The target is the protein component of ribonuclease P, the enzyme that trims precursor tRNAs, from an Actinomycetes bacterium. The site spans a basic helix, a neighbouring strand with exposed hydrophobic side chains, and the acidic loop that follows it.

Target sequence: MLDRANRLVRGDDFRKIMRAGKKQSTSHLVGYRLIEEDHPKKFGFVVSKASGGAVKRNLLKRRLRSLVRKQLESFPTGSQVVLRTLPGSADLDFQQLSADFEKVCGLK

Starting nanobody: DVQLVESGGGLVQAGGSLGLSCAASGTIGRIVEQGWYRQAPGKQREMVATSTSDGTTNYADSAKGRFTISRDNAKNTVYLQMNSLKPEDTAVYYCNYFIAYNPYWVKAYWGQGTQVTVSS

Predicted complex (target, then binder):
Amino acid sequence: MLDRANRLVRGDDFRKIMRAGKKQSTSHLVGYRLIEEDHPKKFGFVVSKASGGAVKRNLLKRRLRSLVRKQLESFPTGSQVVLRTLPGSADLDFQQLSADFEKVCGLK
Amino acid sequence: DVQLVESGGGLVQAGGSLGLSCAASGTIGRIVEQGWYRQAPGKQREMVATSTSDGTTNYADSAKGRFTISRDNAKNTVYLQMNSLKPEDTAVYYCNYFIAYNPYWVKAYWGQGTQVTVSS
């Protein structure tokens, strides 16, 4: 489970990262990547209703958090990342989701 | 790397004006956004004004109509003109640049801050 210290909380932080961060997309995910050198690594998730019903959206969010936790050491110091889901992302299997995740997070 | 130097702060009477400036120096990549933030004692740092590279500006409600952000791209400098100052504008003001860091990341840079004090 991704630690609370590594979670974005403030709406202002989401807006800042999505406005100024480096944007990259796949057909199922969008990633926004910003470095704030003196901050812990922080990750935020925007799981739209277009991604599925409430059960599917909650599962998708947990899968993305697990992927972040698993690869936390690979992110640069100070990473601030927002992941936004697109239609169809909740239906991906683990390998497909993991590949899209790595691409939009600049891990590949 | 990039260094930011703010100037223009000080003490001013309520109703007065101040102009802040912030120059970036060093190895400066593509600037994505410039902005001014402030932090009063005991409060969180808050946005005052931002200007994106496409010319779009945003202001906090408390700054609208009184403050103007502007920039000189040739000098890598951003300005904040503050008019009709109030005691509640008293804070440390920080400039902030978002600059392309490498092909994959944008990085935030912050100045050291300049004190603005507005007396009633």

All structures and binding changes here come from computer prediction rather than experiment. Numbering is sequential along each chain, not by an antibody scheme.

At the start, the nanobody's CDR3 runs along the strand, with Val106 and Ala108 making backbone hydrogen bonds to target Ile35, while CDR1 meets the helix. Each mutant is built on and compared with the template, the best design so far.

Tyr104→Arg replaces a CDR3 residue whose backbone hydrogen-bonds to target Arg33. The mutant ranks about the same and is not kept. Arginine preserves that bond and adds one to the backbone of target Gly106, without evident benefit.

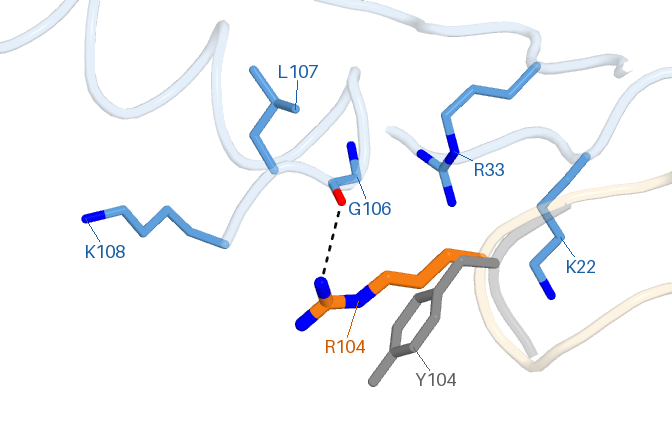
Tyr104→Arg near target Arg33 and Gly106, with the old side chain gray, the new one orange and target residues blue. Here and below, any dashes link polar atoms that lie close in one sampled model; only those that persist from model to model count as bonds in the text.

Lys107→Arg alters the CDR3 lysine that lies against target Ile35 and forms a salt bridge with Glu37. The modelled interface deteriorates sharply. Arginine retains the bridge but no longer packs against target Glu37, and binder Tyr101 leaves target Ile35. Charge alone seems insufficient; the broad guanidinium group may fit less well.

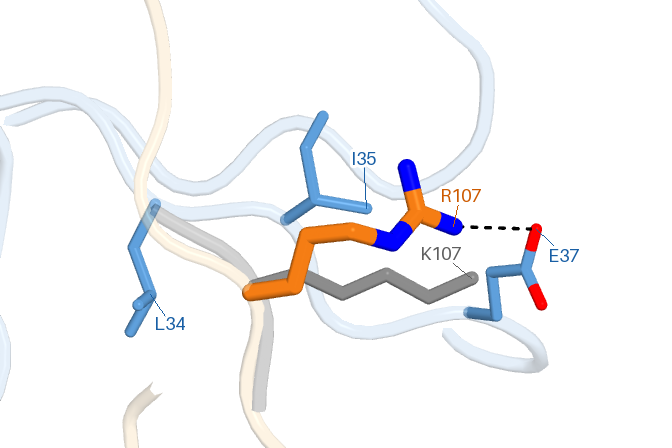
Lys107→Arg beside target Leu34, Ile35 and Glu37.

Val106→Glu puts an acid where valine rests against target Gly21, Lys22 and Leu34. The predicted effect is strongly negative, and the nanobody can no longer be placed reliably. Burying a charge beside the paired backbones is probably costly.

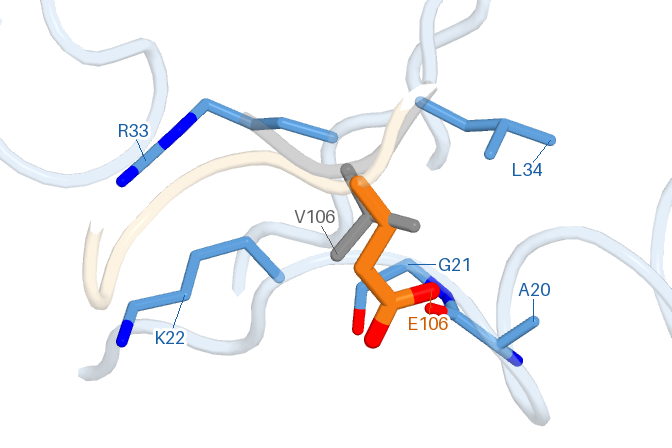
Val106→Glu laid onto the template's pose, near target Gly21, Lys22 and Leu34.

Asn58→Tyr enlarges a CDR2 residue that has no consistent target contact. The modelled interface improves, and this mutant becomes the template. Tyrosine reaches target Arg19, plausibly because a broad ring offers a good surface for arginine to lie against.

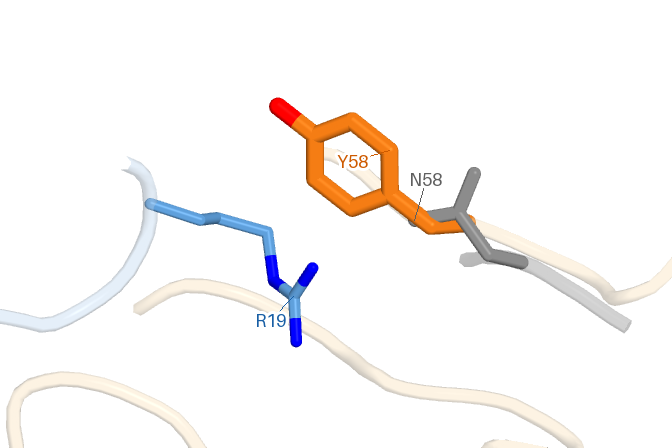
Asn58→Tyr beside target Arg19.

Phe98→Ile/Tyr104→Arg pairs the earlier arginine substitution with a smaller side chain where CDR3 meets target Lys16, Ala20 and Leu34. The mutant ranks better, and both substitutions join the template. Ile98 keeps the same partners, while Arg104 hydrogen-bonds to the backbones of target Gly106 and Lys108. Binder Tyr37 and Asn96 now engage target Lys16, and binder Glu33 reaches target Ala20. Isoleucine may let the helix settle closer, though neither substitution is tested alone on this template.

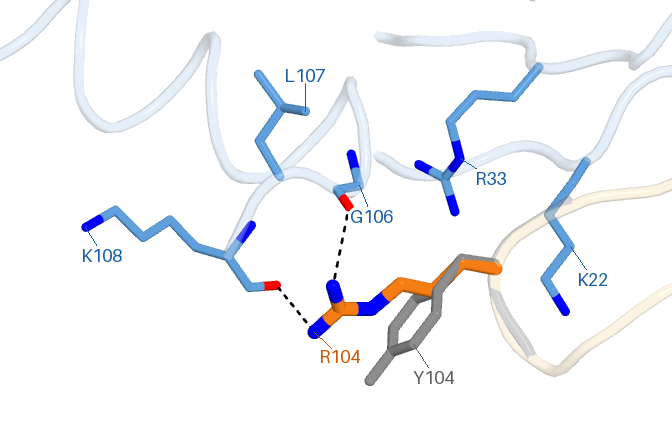
Tyr104→Arg with target Arg33, Gly106 and Lys108.

Thr50→Ile/Pro103→Leu changes CDR2 and CDR3 residues that only graze target Arg19 and Lys22, respectively. It ranks far worse. Ile50 packs against target Arg19 and the Leu103 backbone bonds to target Lys22, but binder Tyr37 loses target Lys16 and binder Trp105 loses target Phe75. The peripheral gains may come at the expense of central packing.

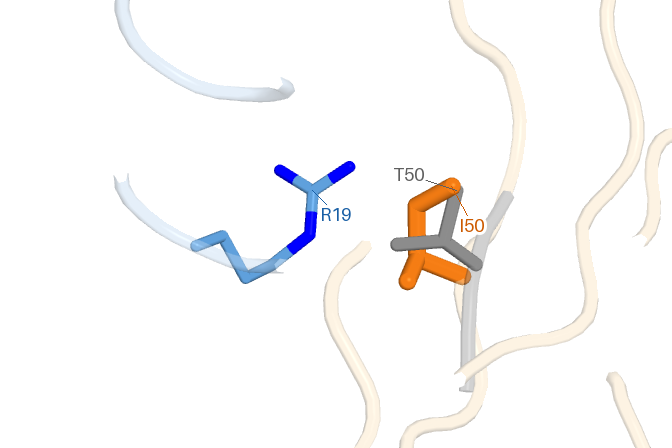
Thr50→Ile beside target Arg19.

Val32→Phe/Glu33→Trp brings aromatics into CDR1, where both residues touch target Ala20 and the glutamate forms a salt bridge with target Arg19. The predicted effect is negative. The rings contact the helix, but the bridge is gone, as is packing by binder Tyr37, Gln44 and Thr52. Extra bulk apparently does not repay those losses.

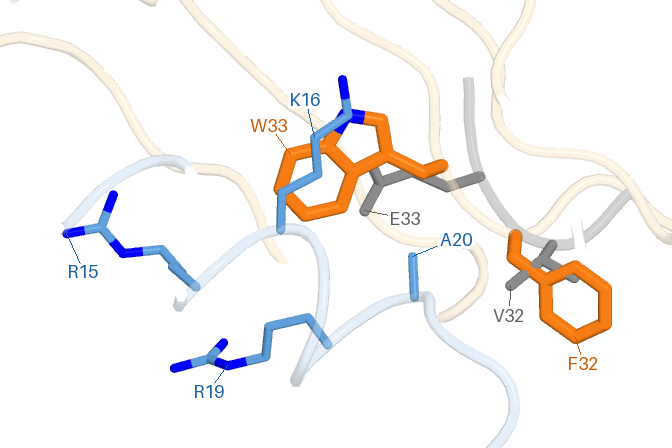
Val32→Phe/Glu33→Trp facing target Lys16, Arg19 and Ala20.

Arg104→Ser/Trp105→Gln replaces the arginine that reaches the target's C-terminus and the tryptophan seated among target Arg33, Leu34, Ile35, Phe75, Pro76, Ser79 and Val81. The modelled interface deteriorates greatly. Serine merely brushes the target, and glutamine finds no lasting contact. Emptying the largely hydrophobic pocket is a likely cause, although the two effects cannot be separated.

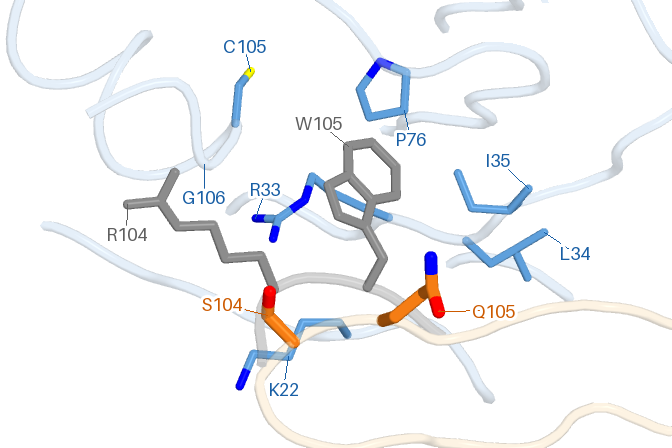
Arg104→Ser/Trp105→Gln near target Arg33, Ile35, Pro76 and Gly106.

Asp54→Gly removes a CDR2 side chain with no regular partner on the target. The ranking is essentially unchanged, so the template stays. Glycine has no partner either, and binder Thr52 slips off target Arg19 at no apparent cost.

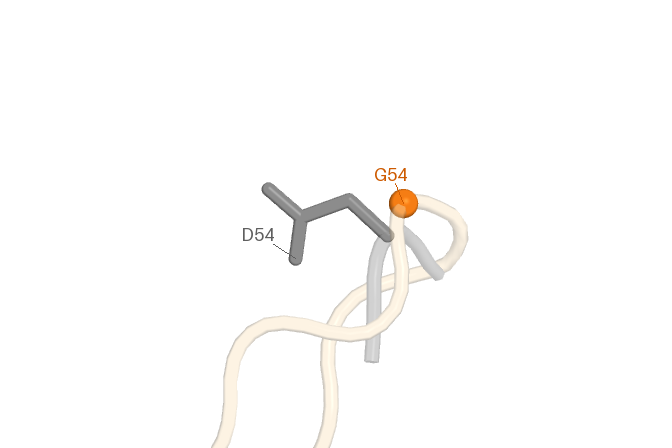
Asp54→Gly, with no target residue close enough to draw.

Thr52→Ser/Ile98→Phe trims a CDR2 residue touching target Arg19 and restores the ring beside target Lys16, Ala20 and Leu34. This mutant ranks worse. Ser52 loses its contact; Phe98 keeps its partners, but binder Tyr37 and Asn96 disengage from target Lys16. The ring may hold these neighbours away, though serine could contribute too.

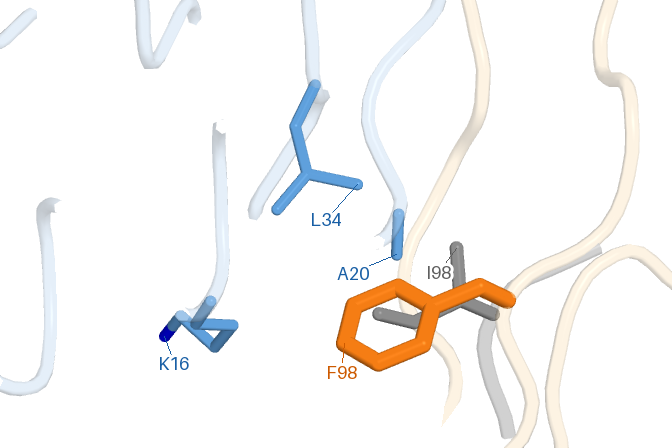
Ile98→Phe among target Lys16, Ala20 and Leu34.

Tyr58→Gln exchanges the ring lying against target Arg19 for an amide. The predicted effect is neutral, and tyrosine stays. Glutamine hydrogen-bonds to the same arginine, suggesting that a polar contact can stand in for packing here.

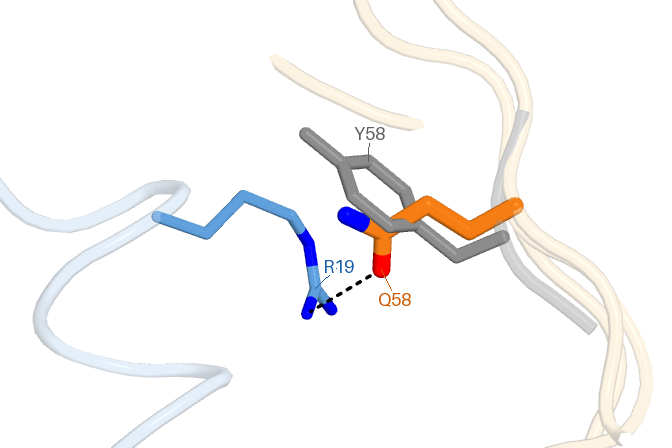
Tyr58→Gln beside target Arg19.

Lys107→Leu puts a hydrophobic side chain in place of the lysine paired with target Glu37. The mutant ranks far worse. Leucine still touches target Ile35 and Glu37 but cannot form the salt bridge. Together with the arginine result, this suggests that both lysine's charge and its slender shape matter.

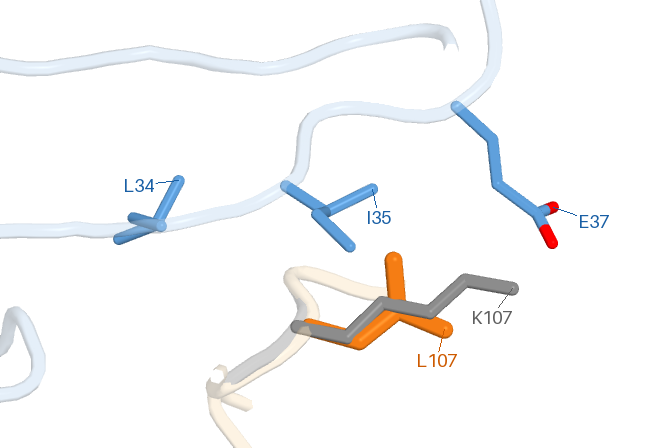
Lys107→Leu beside target Ile35 and Glu37.

Thr50→Ile/Lys107→Phe changes that lysine along with the threonine at the fringe of target Arg19. The modelled interface deteriorates severely. The nanobody shifts, Phe107 lands on target Lys49 and Arg57, and Ile50 has no stable partner. Contacts with target Lys16 and Ala20 are lost, perhaps because the salt bridge helped hold the binder in register.

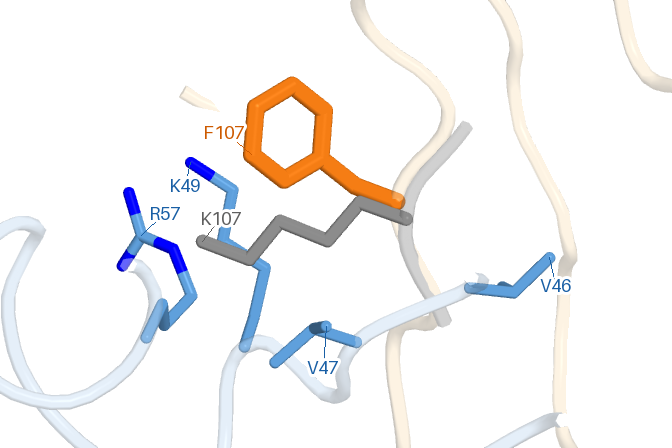
Lys107→Phe near target Lys49 and Arg57, with the template laid onto the new pose.

Arg104→Trp/Ala108→Ile adds hydrophobic bulk where arginine bonds to the target's C-terminus and alanine touches target Ile35 and Glu36. The predicted effect is heavily negative. Ile108 keeps its backbone bond and gains target Leu34, but Trp104 retains only the backbone bond to target Arg33. Binder Tyr37, Asn96 and Ile98 all lose target Lys16, possibly through crowding by the new isoleucine.

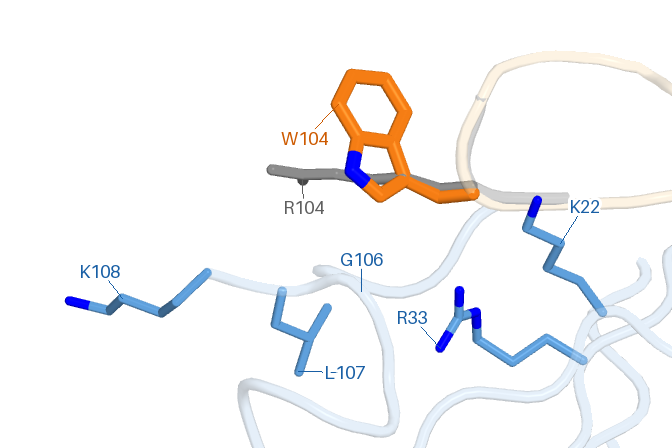
Arg104→Trp with target Arg33, Gly106 and Lys108.

Ile98→Phe/Pro103→Lys returns phenylalanine to the helix contact and replaces the proline skimming target Lys22. It ranks worse. Lys103 remains marginal, and binder Val106 gains a backbone bond to target Arg33, but binder Tyr37 and Asn96 again lose target Lys16. The recurrence supports a preference for isoleucine without isolating it.

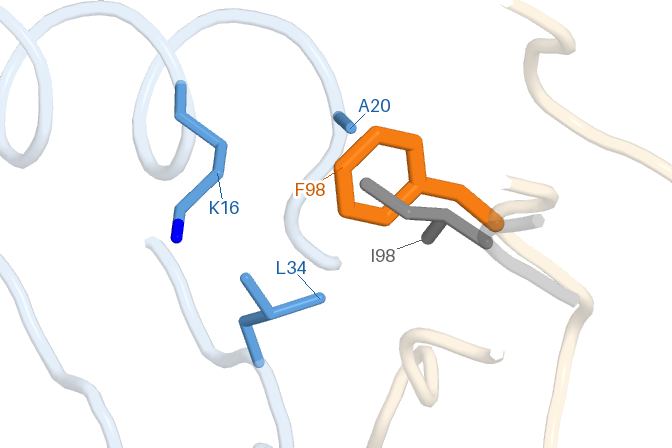
Ile98→Phe beside target Lys16, Ala20 and Leu34.

Thr50→Ser/Lys107→Tyr shrinks the residue near target Arg19 and swaps the partner of target Glu37 for a phenol. The modelled interface deteriorates markedly. Serine stays peripheral, while tyrosine keeps only target Ile35, and binder Tyr37, Ile98 and Arg104 lose some packing. The missing salt bridge is again a plausible cause.

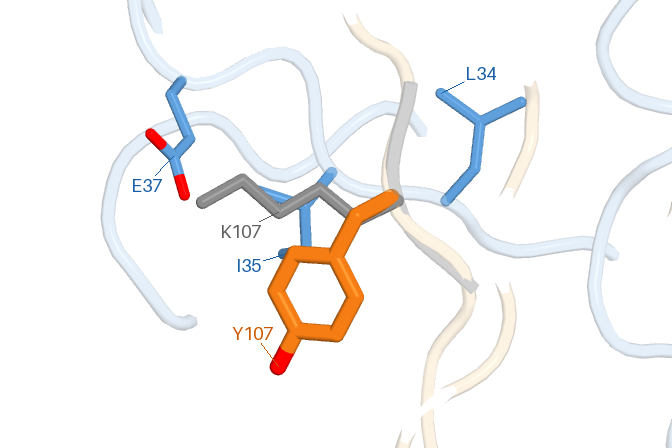
Lys107→Tyr beside target Ile35 and Glu37.

Tyr58→Arg/Arg104→Leu alters the residues contacting target Arg19 and the target's C-terminus. The ranking holds about level, and neither is adopted. Arg58 lies against target Arg19 despite their like charges. Leu104 keeps the backbone bond to target Arg33 and touches Gly106, so the C-terminal hydrogen bonds appear dispensable.

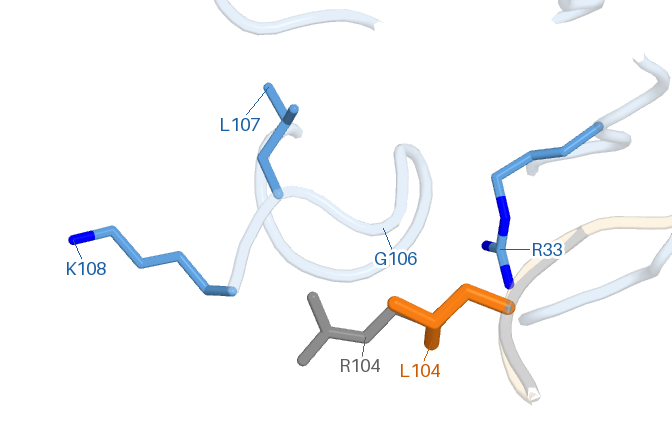
Arg104→Leu with target Arg33, Gly106 and Lys108.

Trp105→Val/Lys107→Phe changes both the pocket-filling tryptophan and the lysine bridging to target Glu37. The mutant ranks far worse. No dependable binding geometry emerges, so its contacts cannot be read; presumably valine is too small for the pocket and phenylalanine cannot replace the charge pair.

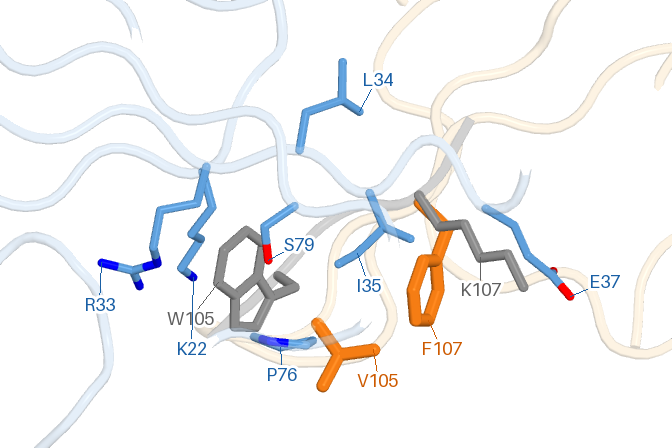
Trp105→Val/Lys107→Phe laid onto the template's pose, near target Ile35, Glu37 and Pro76.

The best design is Asn58→Tyr/Phe98→Ile/Tyr104→Arg, which ranks far better than the starting nanobody and has a confidently predicted interface.

Final sequence: DVQLVESGGGLVQAGGSLGLSCAASGTIGRIVEQGWYRQAPGKQREMVATSTSDGTTYYADSAKGRFTISRDNAKNTVYLQMNSLKPEDTAVYYCNYIIAYNPRWVKAYWGQGTQVTVSS

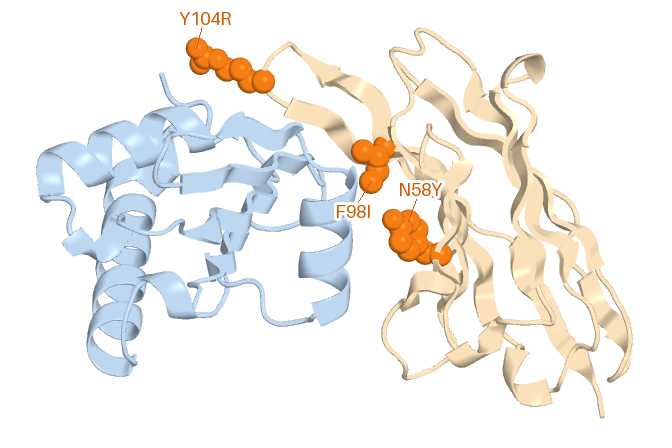
The final complex, with the target pale blue, the binder pale orange and the side chains that differ from the start as orange spheres.

The predictions favor a binder whose CDR3 pairs its backbone with target Ile35, places Trp105 in the adjacent pocket and presents Lys107 to target Glu37. Every mutant replacing that lysine ranks far worse, even with arginine. Compact nonpolar residues, Val106 and Ala108, suit the paired stretch. An acid at binder position 106 is best avoided and, judging from double mutants, so are a smaller residue at 105 and more bulk at 108.

Along the helix, the favored arrangement has Ile98, with binder Tyr37 and Asn96 reaching target Lys16, and keeps the salt bridge from binder Glu33 to target Arg19 instead of filling CDR1 with aromatics. Binder position 58 appears to need enough length to reach target Arg19, whether aromatic or polar, while position 104 tolerates varied side chains. New contacts at the rim are not favored when they cost the packing around target Lys16 or in the tryptophan pocket.